# Substitutions in a minibinder against a fasciclin-repeat protein

The target is a putative surface protein with fasciclin (FAS1) repeats from Antricoccus suffuscus.

Target sequence: MGDLMLSEAVAKFPGTTKFSAYLKLNTSLRASLDKAGKYAIFIPDDAAFAKLTPEQLATLDSDATLRDSMLTYMITAVPVDPASLKDAQQVPTVNGTSSPLTLTKSDTGLRLNAAATVVCGAITTARATIYLTDTVLFPPA

Starting binder: SDDFLKDLLDEIEEALEEIGYEEAFENFLLILDHYIEKNGGKGVSEKEIRKMFRKFLAFLEQQ

A model of the two together, with the target as the first chain:
């Protein structure tokens, strides 16, 4: 587990079919993540994608810009350790320096932007800490 | 250039008091690579990169 490439580790989780397929389409991001420092990745599960409208899903399938924005927003540019996390801490994402995630500890677990809840994780590889979430998030416009 | 990147590396090393700065710098480069891709692979000015870098450091200092 600790020495797997991210794409291999993601493929081993049940219910990550949509995210895994979208990640495979961006070979440059996958290559960059193999060279990155330590980071967290918050993977919406297939049930999270099912909450999107058919129109939103069709756009993710056809619009590489929107898809890549979603992918990069789910990847932090710093490691995330819930034990040391300050409440409502903002962490930078790969999407850009103007697109942070806000991480909040709650009774139901770790939440992202007060909208998505971590439902599984953490699972650690050499450089990634992997979480599954119940909601697809997009960076602010 | 090499001098510019060394300046950024020295700055983050000093800001993080030598702890974990190499991993943090690699993650900044990840943000930068994505930003360059969004601009069609065209180069980004050193002034723009330093502006992004200063925002990135601000996040690190809040931890």

All structures and binding effects here are computational predictions rather than laboratory measurements.

## I31→M

Which direction does predicted binding move with I31→M? Downward. In the binder's second helix, I31 rests against target A77, V94, G96 and T97. Methionine keeps V94 and T97 and reaches T93, but leaves A77 and G96, while contacts shift elsewhere too. Compact, branched isoleucine may fit this patch better than a long, flexible chain. The starting design remains the incumbent, the best so far.

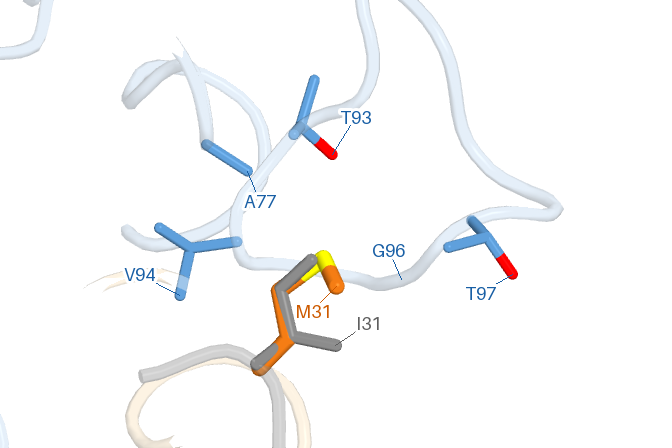
I31→M near A77, V94 and T97, with the old side chain gray, the new one orange and target residues blue. Each close-up shows one of several predicted models, with close polar atoms joined by dashes; only those that persist from model to model count as bonds in the text.

## L30→F and F59→Y

What verdict would you give L30→F with F59→Y? Unfavourable; predicted binding goes down. Binder L30 lies against target S32 and V94, and F59, in the third helix, against P92 and P100. The candidate cannot be placed reliably. Either the added bulk or the new hydroxyl could be responsible.

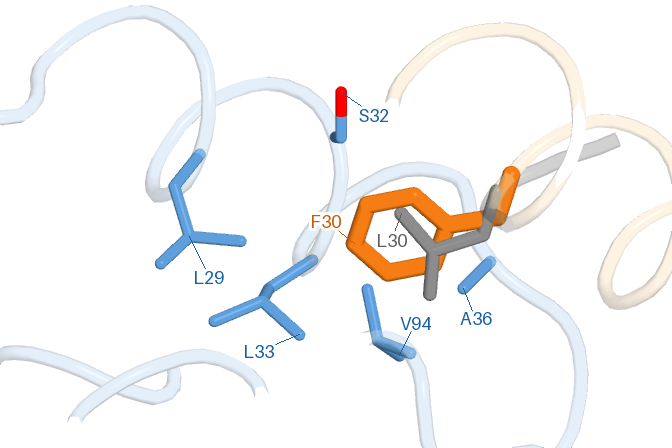
L30→F beside target S32, L33, A36 and V94.

## N27→P

If N27→P were made, would binding suffer? Yes, predicted binding falls sharply. From the second helix, N27 hydrogen-bonds to the target backbone at G37, K38 and A77. Proline cannot donate hydrogen bonds and tends to distort helices, either of which could explain why no dependable binding position emerges.

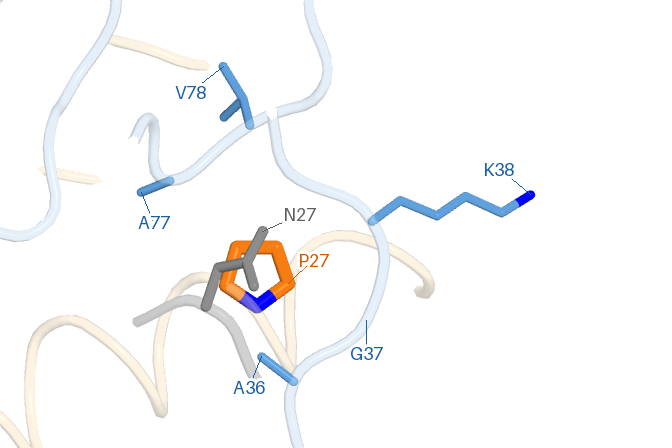
N27→P beside target G37, K38 and A77.

## M52→Y and Q63→Y

Where does modelled binding go with M52→Y and Q63→Y? Steeply downward. M52, in the third helix, only grazes target T97, while the binder's terminal Q63 hydrogen-bonds through its backbone to target K86. The candidate's placement is uncertain, and these modest original contacts do not explain so large a loss.

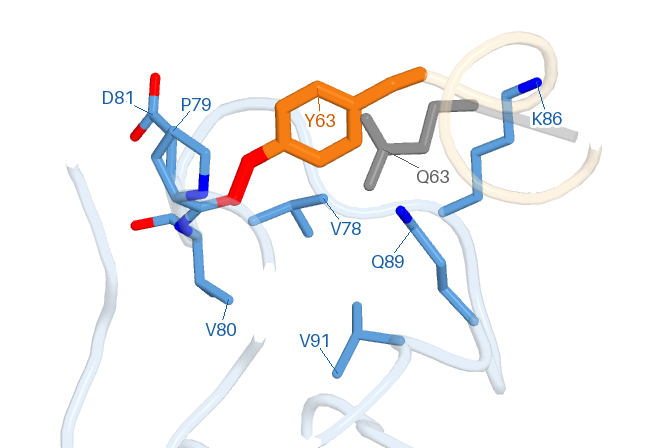
Q63→Y near target V78, K86 and V91.

## V44→T and F59→M

What is the verdict on V44→T with F59→M? Neutral; predicted binding is about flat. Binder position 44 sits in a loop with no lasting target contact either way. Methionine at 59 keeps target P92 and trades P100 for V91 and T97, suggesting that another hydrophobic side chain can serve here. The incumbent stays.

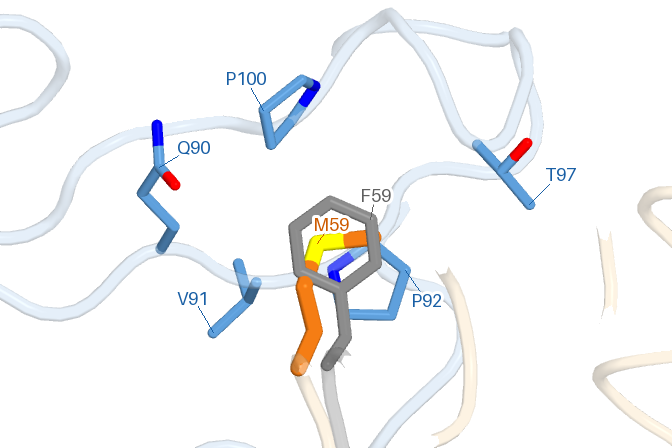
F59→M among target V91, P92, T97 and P100.

## H34→E and Q62→V

Would binding suffer with H34→E and Q62→V? Yes, it is predicted to weaken. H34, in the second helix, nestles against target T72, V94 and N95, and binder Q62 bonds through its backbone to target K86. The new arrangement is unresolved. Glutamate removes a ring and brings negative charge near target D68, a plausible cost, though valine's poor helix propensity could also matter.

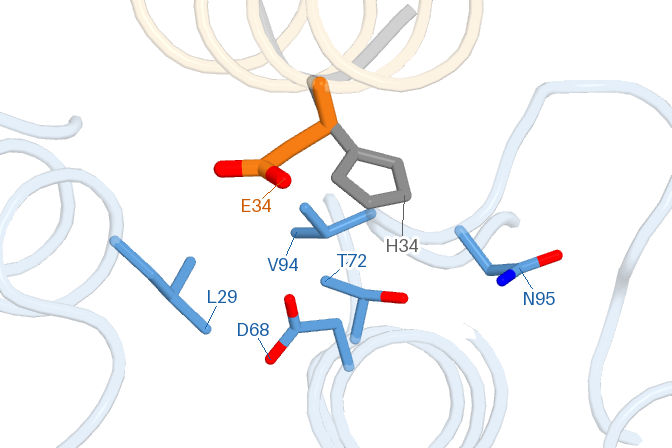
H34→E near target D68, T72, V94 and N95.

## N27→W and Q63→H

Which way does computed binding move with N27→W and Q63→H? Far downward. The candidate finds no convincing position on the target. Tryptophan is probably too large to reproduce the hydrogen bonds that binder N27 makes to the target backbone, although a contribution from the terminal histidine cannot be excluded.

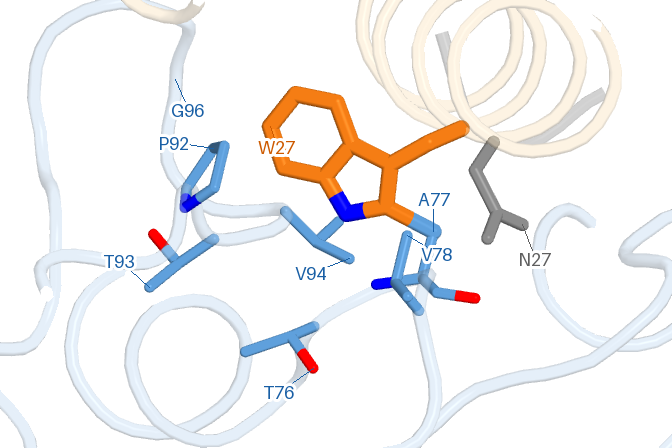
N27→W near target A77, V78 and V94.

## M52→L

How would you judge M52→L? Unfavourable; expected binding goes down. Binder M52 merely brushes target T97, yet this conservative substitution leaves the complex poorly defined. The contacts offer little explanation; perhaps methionine helps hold the binder's own helices in place.

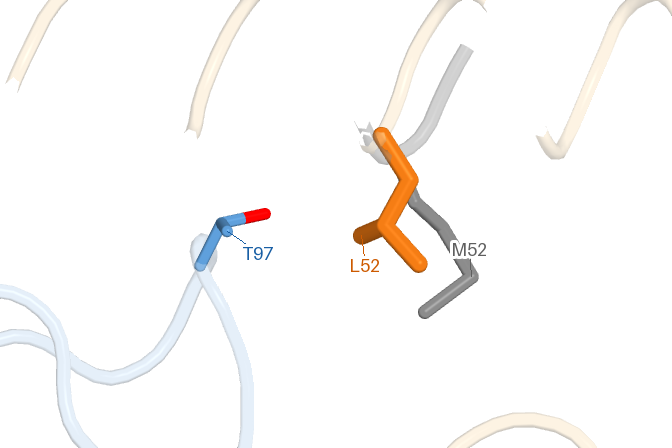
M52→L beside target T97.

## M52→T and Q63→W

If M52→T and Q63→W were made, would binding suffer? Yes, the prediction is weaker binding. No trustworthy placement shows what becomes of the contacts with target T97 and K86. Tyrosine, leucine and threonine at binder position 52 have all appeared in weaker candidates, but only leucine was tested alone.

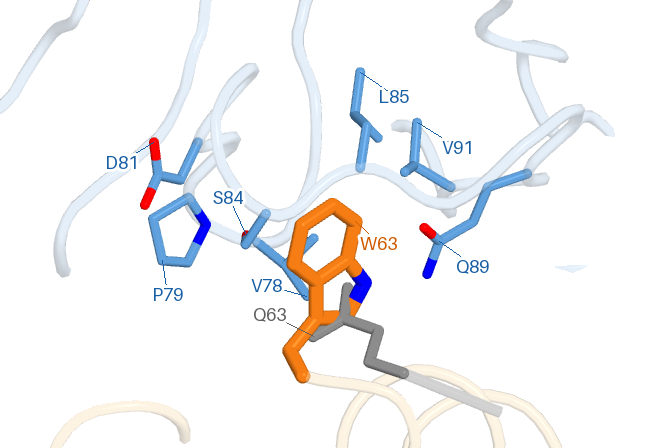
Q63→W near target V78, L85 and V91.

## H34→Y

Which direction does predicted binding take with H34→Y? Upward. Tyrosine retains histidine's contacts with target T72, V94 and N95 and extends to D68. Its larger ring probably covers this partly polar patch more fully. Binder L30 also gains contact with target A36, although binder E37 now sits near the similarly charged D68. This candidate becomes the incumbent.

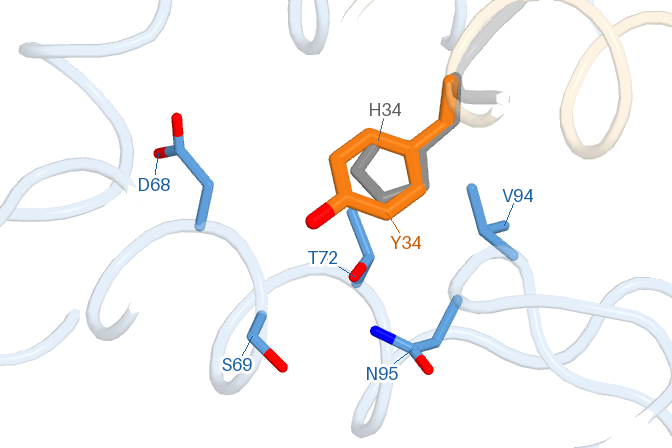
H34→Y against target D68, T72, V94 and N95.

## E37→K

What verdict would you give E37→K? Neutral; modelled binding hardly changes. Lysine at this second-helix position removes the like-charge pairing with target D68 and hydrogen-bonds to target S28, while binder L30 loses touch with target L33. The repulsion may have cost little, or the changes may cancel. The incumbent keeps E37.

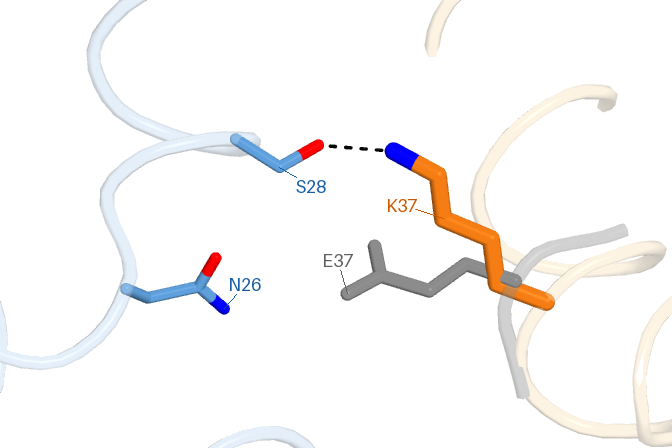
E37→K near target N26 and S28.

## N27→P and K55→R

Would binding suffer with N27→P and K55→R? Yes, the predicted loss is large. Binder K55, in the third helix, lies against target T97 and hydrogen-bonds to S98 in the starting design. Arginine preserves its charge, but the candidate cannot be positioned with confidence. Losing N27's hydrogen bonds is the likelier cause, given proline's earlier result alone.

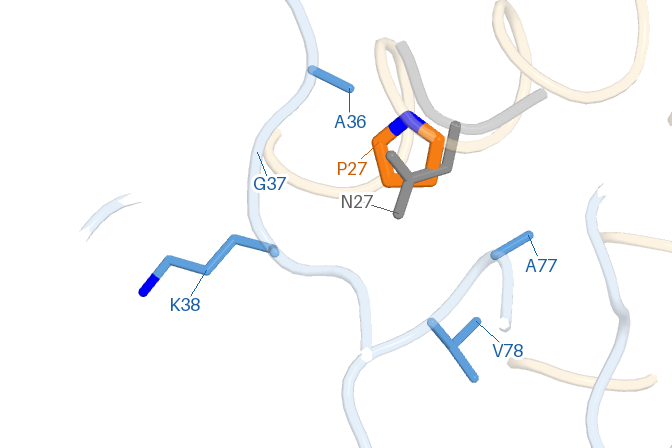
N27→P near target G37, K38 and A77.

## N27→P with Y34 in place

Where does computed binding go when the incumbent receives N27→P alone? Downward. This time the model places the binder, with proline touching target A77 and V78 but making none of asparagine's hydrogen bonds. Binder D33 gains a hydrogen bond to target S32 and a salt bridge with K35, while binder I31 and Y34 lose target T97 and N95, respectively. The new polar contacts apparently cannot make up for what is lost.

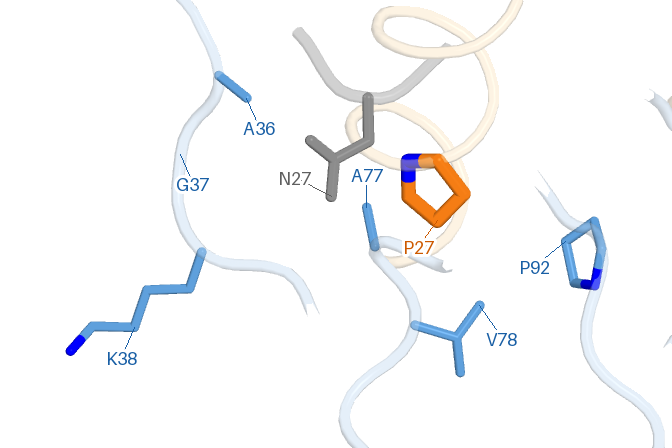
N27→P beside target G37, A77 and V78.

## E23→D and F56→Y

What is the verdict on E23→D with F56→Y? Favourable; predicted binding goes up. In the second helix, the shorter aspartate touches target G37, where the incumbent's glutamate has no stable contact. In the third, tyrosine keeps phenylalanine's contact with target P92, adds A77 and hydrogen-bonds to that residue's backbone. The hydroxyl offers an appealing explanation, but neither substitution is tested alone. Both enter the new incumbent.

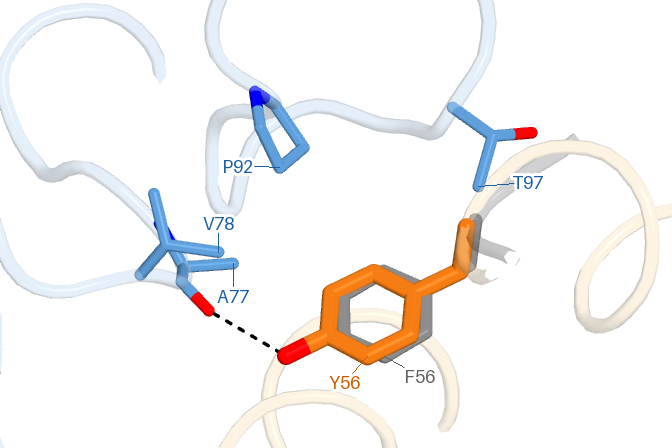
F56→Y beside target A77, V78 and P92.

## N27→P and L30→A

If N27→P and L30→A were made, would binding suffer? Yes, it is expected to drop steeply. Proline removes the hydrogen-bonding amide, and alanine is probably too short to span target S32, L33, A36 and V94 as leucine does. The complex is too uncertain to show new contacts, and the two effects cannot be separated.

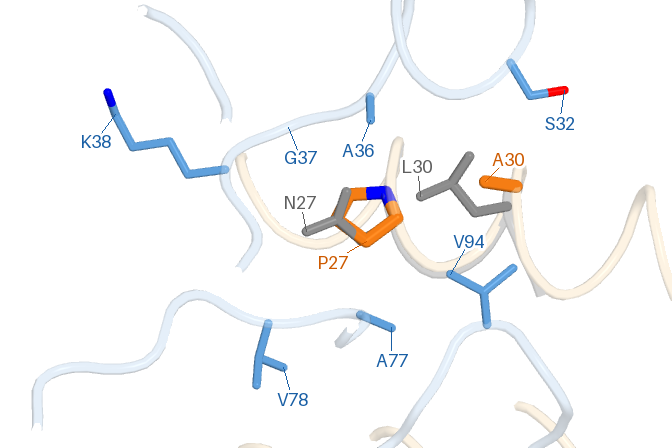
N27→P and L30→A laid onto the earlier design's pose, near target S32, G37, A77 and V94.

## E26→Q

Which direction does predicted binding move with E26→Q? Nowhere much; it stays about flat. Both side chains lean on target A36 from the binder's second helix, suggesting that this contact does not depend on charge. The incumbent keeps E26.

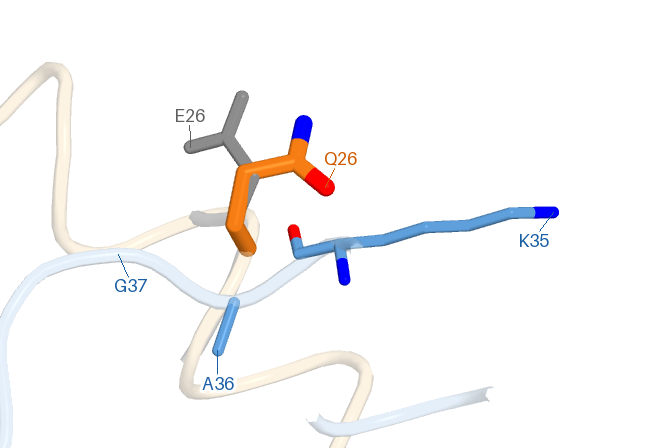
E26→Q beside target K35, A36 and G37.

## The resulting design

The best design carries E23→D, H34→Y and F56→Y. Its interface is confidently modelled, and its predicted binding is far better than that of the starting design.

Final binder: SDDFLKDLLDEIEEALEEIGYEDAFENFLLILDYYIEKNGGKGVSEKEIRKMFRKYLAFLEQQ

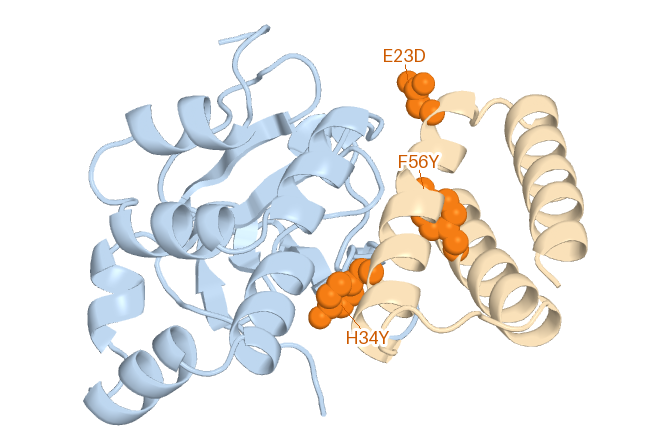
The final complex, with the target pale blue, the binder pale orange and side chains that differ from the start shown as orange spheres.

## What this target wants from a binder

The predictions favour a second helix that pairs backbone recognition with close packing. Binder N27 supplies a small amide for the target backbone at G37, K38 and A77. L30 and I31 provide medium-sized, branched hydrophobic side chains, and tyrosine at 34 covers target D68, T72, V94 and N95. Binder K38 adds a hydrogen bond to the backbone of target N95.

On the third helix, the predictions favour tyrosine at 56, reaching target A77 and P92, with the caveat that it arrives together with D23. Binder position 59 appears to suit a hydrophobic side chain against target P92, either phenylalanine or possibly methionine. Charge seems to matter little at binder positions 26 and 37.

Above all, the predictions argue against proline at binder position 27, and also against methionine at 31 and leucine at 52. Tryptophan at 27, phenylalanine or alanine at 30, glutamate at 34 and aromatic residues at 63 deserve caution too, though each appears only alongside another substitution.